# Shaping a minibinder against a WYL domain-containing protein

The target was a WYL domain-containing protein from Porcincola intestinalis, possibly a single domain of it. Its binding site spanned a helical stretch and neighbouring strands and loops, mixing hydrophobic and charged side chains.

Target sequence: MVTLRCKNNAMRSVIDKFGDHIRVNIMDDEHFTAQVQVQTSQTFYGWVFTFAGEIEIMEPGSVQKEYLAMAKKASGQG

Starting 92-residue minibinder: SETLERALDVLDELMARPNASKRVIQLFQRIILLVAANNPGAREQIRRNLRELKRTYEEEKASGDSEKYSDEISDLVERLYDIVEELVAEHQ

All structures and binding outcomes here were computed, and none was backed by experiment.

In the starting model, Glu5, Leu8, Asp9 and Asp12 of binder helix 1 surrounded target Arg12. Helix 2 lay across target Met11, Ile15, Val24, Ile26 and Phe32. Each variant was made from the running best and compared with it, and only improvements were carried forward.

## The loop after helix 2

When the binder underwent N39D, its complex was predicted to form about as readily as before. Binder Asn39 had hydrogen-bonded to the backbone of target Val24, whereas aspartate only grazed target Arg23. That bond was apparently dispensable here, or was offset by attraction to the arginine.

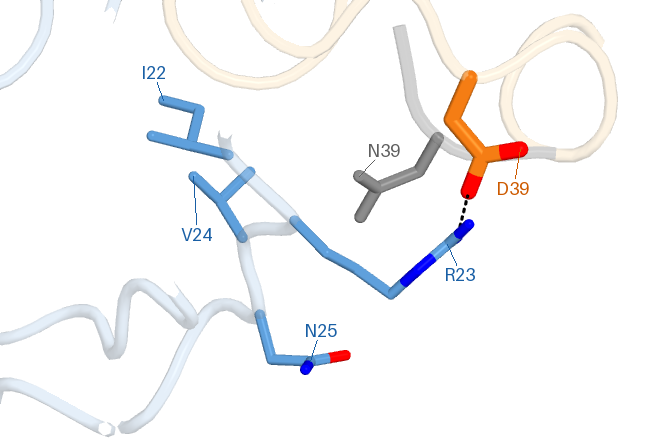
N39D beside target Ile22, Arg23, Val24 and Asn25, with the old side chain gray, the new one orange and target residues blue. Only one of the repeated predictions is pictured each time, with dashes for its possible hydrogen bonds; some don't hold up in repeat predictions, and the text doesn't count them.

## The faces of helices 1 and 2

As far as predicted binding went, E5V/L8I/D9H was highly detrimental. Binder Glu5 and Asp9 had formed salt bridges with target Arg12 while Leu8 rested against it, and the variant could not be placed reliably on the target. Losing two negative charges was a plausible cause, though inseparable from the change at position 8.

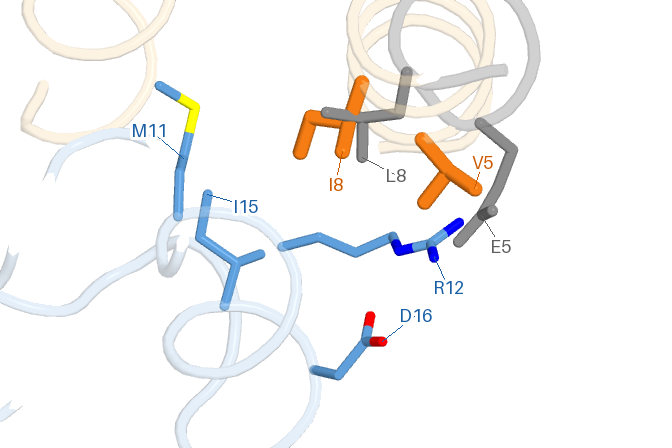
L8I and E5V near target Met11, Arg12, Ile15 and Asp16.

Introducing L8D brought a decline in predicted binding. Binder Leu8 had packed against target Arg12, and with aspartate no dependable arrangement emerged. Arginine has a hydrocarbon stem beneath its charged tip, which probably suited leucine better than a short acid.

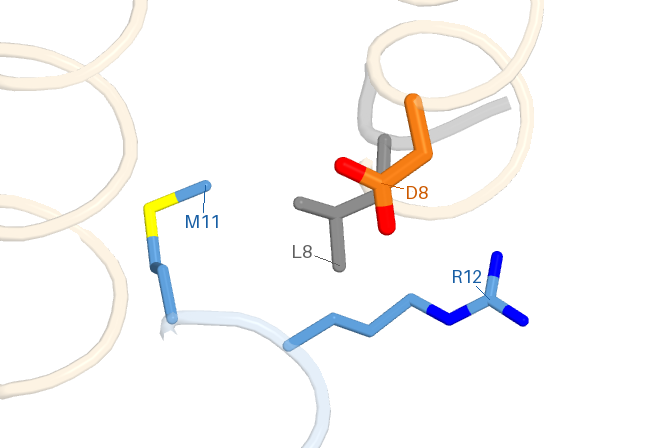
L8D beside target Met11 and Arg12.

D12Y/A36G was a loss for modelled binding, and the binder's placement became uncertain. Tyrosine could not reproduce the salt bridge from binder Asp12 to target Arg12. Glycine removed the methyl group that binder Ala36 had set against target Ile15, and may also have loosened helix 2.

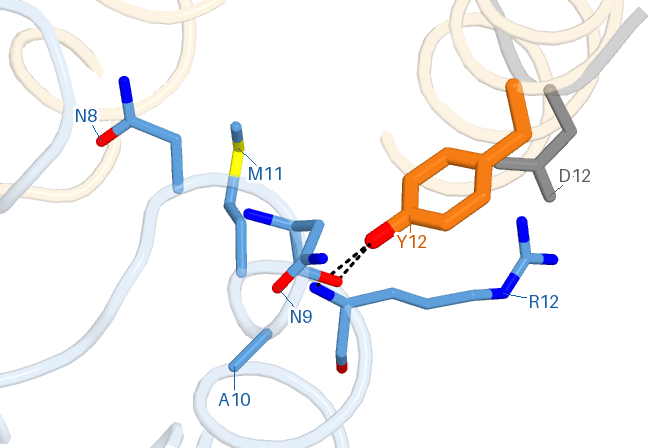
D12Y near target Asn8, Asn9, Met11 and Arg12.

With N19H/R30P/E85A, predicted binding deteriorated sharply versus the running best, leaving no convincing complex. Of these binder residues, only Arg30 had steadily engaged the target, lying on its Ile26 and pairing with its Asp29. Proline removed the charge and tends to break helices, making it the likeliest culprit.

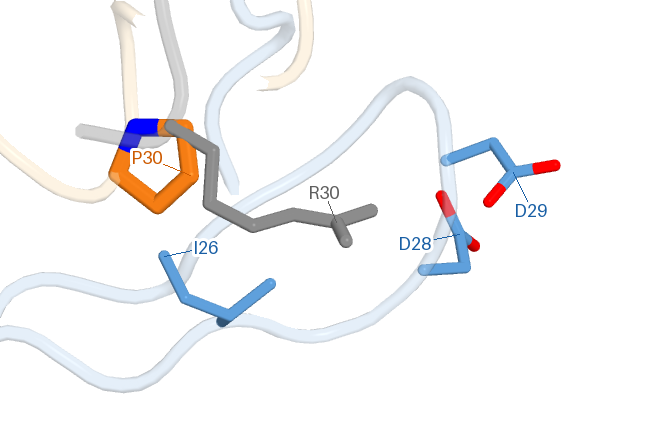
R30P near target Ile26, Asp28 and Asp29.

Next came D9L/D12L/L33Y, and predicted affinity worsened greatly. The two leucines removed acids that had paired with target Arg12. Tyrosine added bulk and a hydroxyl where binder Leu33 had nestled among target Met11, Val24, Ile26 and Phe32. Either disturbance could have mattered, and no trustworthy structure resulted.

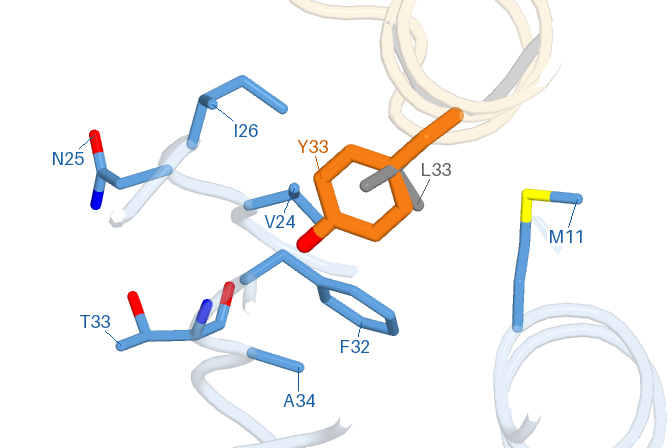
L33Y, overlaid on the earlier design's pose, among target Met11, Val24, Ile26 and Phe32.

When the binder underwent D9G/D12E/A37V, its complex was expected to form about as readily. Binder Gly9 gave up a salt bridge to target Arg12, but Glu12 kept one. Binder Val37 reached target Ile22 as well as Val24, and binder Asn39 gained a hydrogen bond to that isoleucine's backbone. Gains and losses may have cancelled, and the starting design remained the running best.

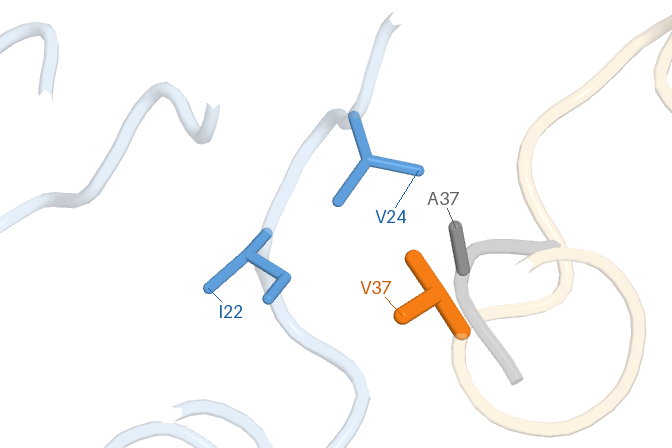
A37V beside target Ile22 and Val24.

For predicted binding, D12E/A42K was beneficial, and it became the running best. The longer Glu12 of the binder kept the salt bridge to target Arg12 and also packed against it. On helix 3, Lys42 hydrogen-bonded to target Asn25, where alanine had made no lasting contact. Extra reach plausibly helped, but neither replacement was tested alone.

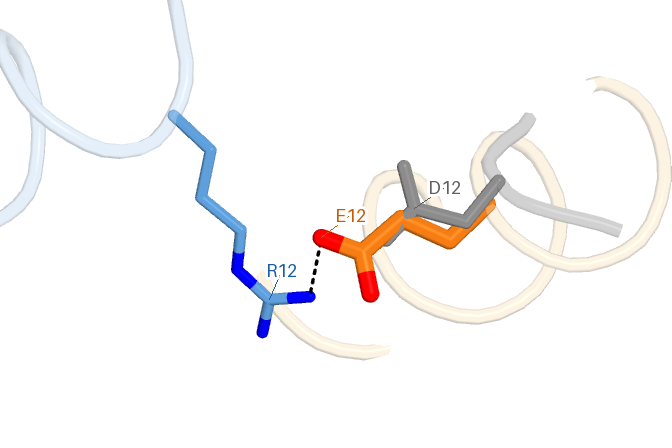
D12E beside target Arg12.

Introducing E12L/L33F brought a steep decline in predicted binding, with no well-defined complex. Leucine at binder position 12 could not pair with the charge of target Arg12, and phenylalanine may have crowded target Met11, Val24 and Phe32. Both aromatic replacements of binder Leu33 came with loss of the acid at 12, so their own cost remained unknown.

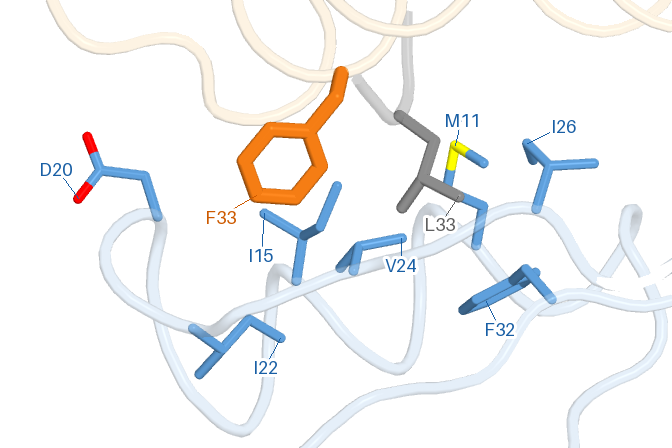
L33F among target Met11, Ile15, Val24, Ile26 and Phe32.

## In and around the helical contact

L4V/L8I/L11M was a large loss for modelled binding. On helix 1, Ile8 still lay against target Arg12, while positions 4 and 11 still only brushed target Ile15 and Met11, respectively. Elsewhere, binder Arg23 lost a salt bridge to target Asp29 and binder Gln29 gained a hydrogen bond to target Asn8, among other shifts. These contacts did not explain so large a drop.

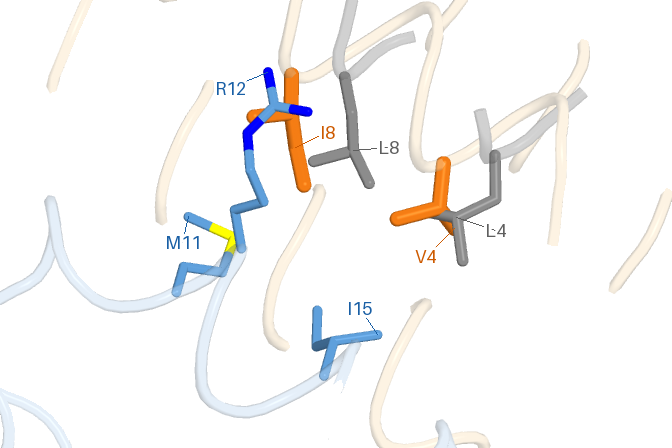
L8I and L4V near target Met11, Arg12 and Ile15.

With V35T, predicted binding deteriorated versus the running best. Neither side chain at this helix 2 position steadily touched the target, yet binder Glu12 lost its packing against target Arg12, and binder Arg23 its salt bridge to target Asp29. The polar hydroxyl may have disturbed the binder's own packing.

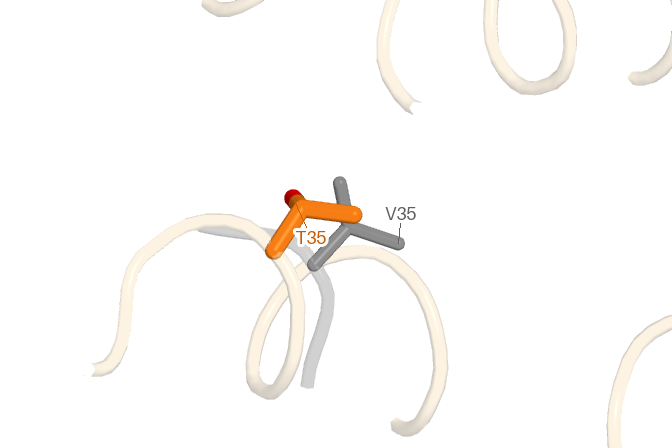
V35T, with no target residue close enough to draw.

Next came L8M, and predicted affinity improved. Binder Leu8 had packed only against target Arg12, whereas methionine also reached target Ile15, although binder Gln29 lost contact with target Met11. A longer, flexible hydrophobic chain seemed to fit this helical surface better, and Met8 joined the running best.

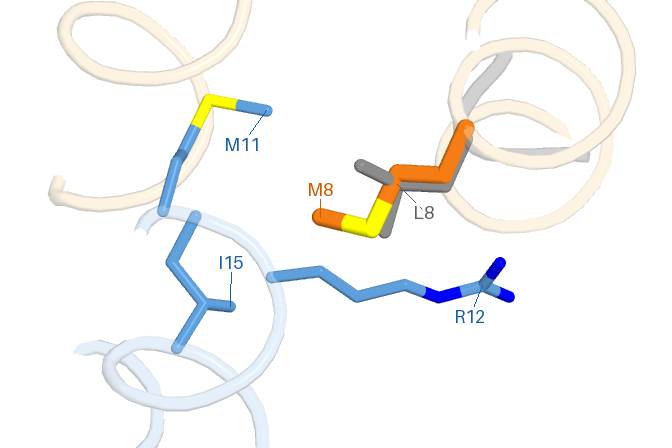
L8M beside target Met11, Arg12 and Ile15.

## Helix 4, behind the interface

When the binder underwent L76I, its complex was predicted to form about as readily. Neither residue made a steady target contact, and helix 4 presumably accommodated two similarly sized hydrophobic side chains equally well.

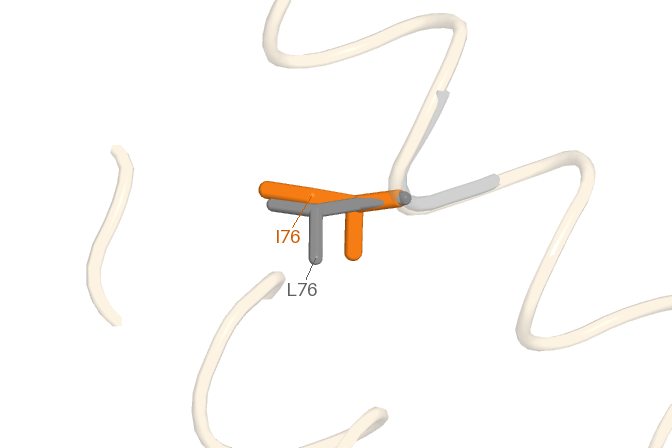
L76I, with no target residue within drawing range.

As far as computed binding went, D71P was detrimental. Binder position 71 had no lasting target contact before or after, so contacts offered no explanation. Proline lacks a backbone amide hydrogen and may have distorted helix 4.

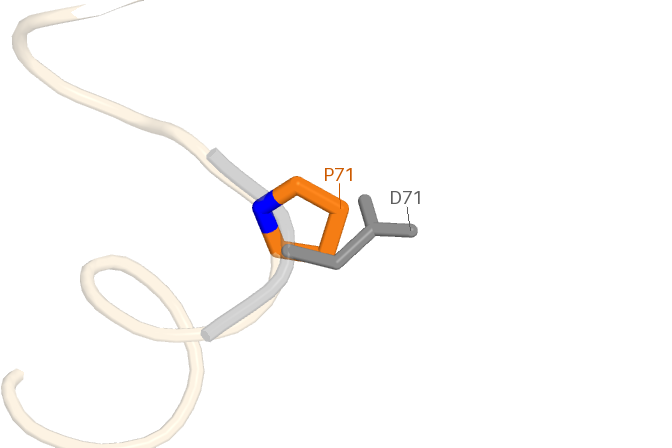
D71P, with no target residue nearby to show.

## Around target Ile26 and the interface rim

Introducing Q26R/R30Y brought a steep decline in predicted binding. On helix 2, Gln26 had rested against target Asp29, which arginine scarcely reached. Binder Tyr30 kept the packing against target Ile26 but forfeited the salt bridge to target Asp29. Binder Met8, Asn39 and Lys42 also lost contacts, suggesting that a weaker hold on this target loop shifted the wider interface.

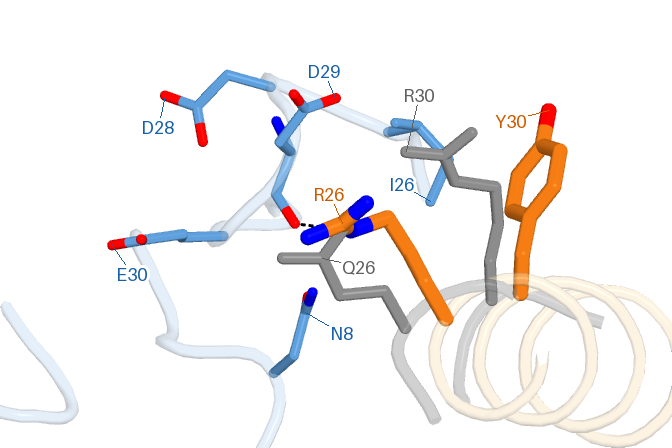
Q26R and R30Y near target Asn8, Ile26, Asp28 and Asp29.

E12D/N49F/S63A was a gain for predicted binding, and all three replacements entered the running best. Binder Asp12 kept the salt bridge to target Arg12 without glutamate's packing. On helix 3, Phe49 settled against target Ile26, where asparagine had made no steady contact, while position 63 stayed out of the interface. Binder Gln29 gained a hydrogen bond to target Asn9, binder Arg30 gained one to the backbone of target Asp28, and binder Leu33 reached target Ile15. Covering a hydrophobic strand residue with a ring was a plausible explanation, though no variant isolated it.

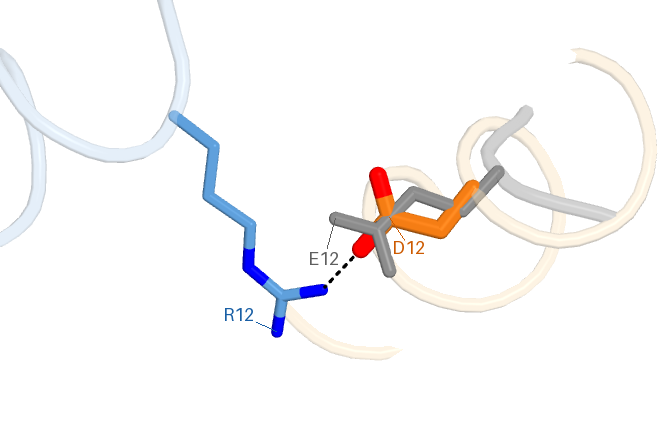
E12D beside target Arg12.

With Q29E/F49Y, predicted binding deteriorated sharply versus the running best. Binder Glu29 still touched target Asn8 but lost the hydrogen bond to target Asn9, and binder Tyr49 only skimmed target Ile26. Binder Leu33 also lost target Ile15, and binder Lys42 its bond to the backbone of target Val24. The new charge, the new hydroxyl or both may have been poorly accommodated.

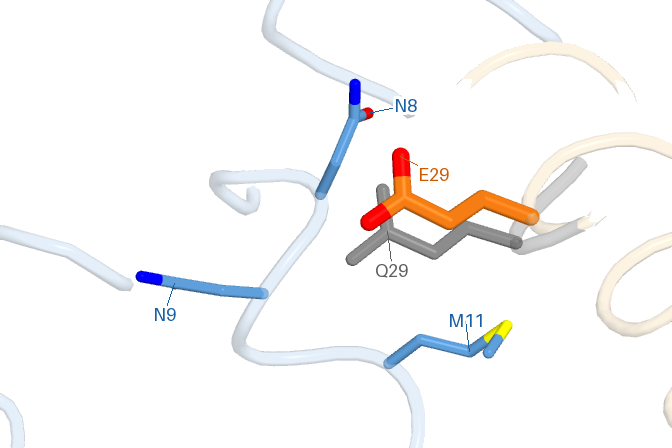
Q29E near target Asn8, Asn9 and Met11.

## The whole interface

The best design overall carried L8M/A42K/N49F/S63A, with position 12 back at aspartate. It was predicted to bind far better than the start, through a confidently modelled interface.

Final sequence: SETLERAMDVLDELMARPNASKRVIQLFQRIILLVAANNPGKREQIRRFLRELKRTYEEEKAAGDSEKYSDEISDLVERLYDIVEELVAEHQ

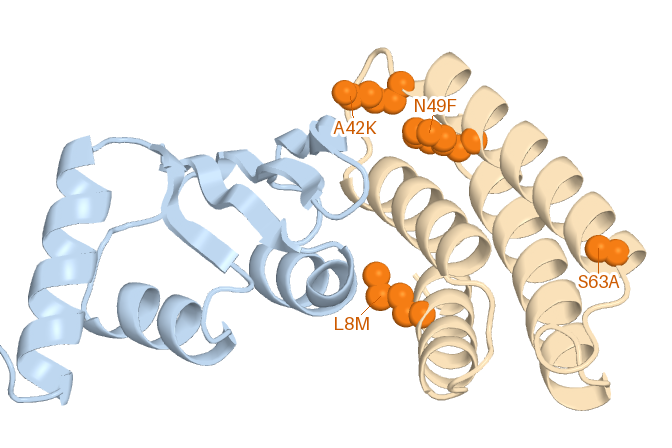
The final complex, with the target pale blue, the binder pale orange and side chains that differ from the start as orange spheres.

The predictions favored acids around target Arg12, supplied by binder positions 5, 9 and 12. Either aspartate or glutamate served at 12, while the acid at 9 was dispensable in one combination. The target's hydrophobic surface was best matched by methionine at binder position 8, leucine at 33, small nonpolar residues at 36 and 37, and phenylalanine at 49. Around the rim, binder Gln29 and Lys42 offered hydrogen bonds, and binder Arg30 paired with target Asp29.

The predictions disfavored aspartate at binder position 8, threonine at 35 and proline at 71. On the evidence of combined replacements only, they also argued against isoleucine at 8, losing the acid at 12 or the arginine at 30, aromatic rings at 33, and glutamate at 29 together with tyrosine at 49.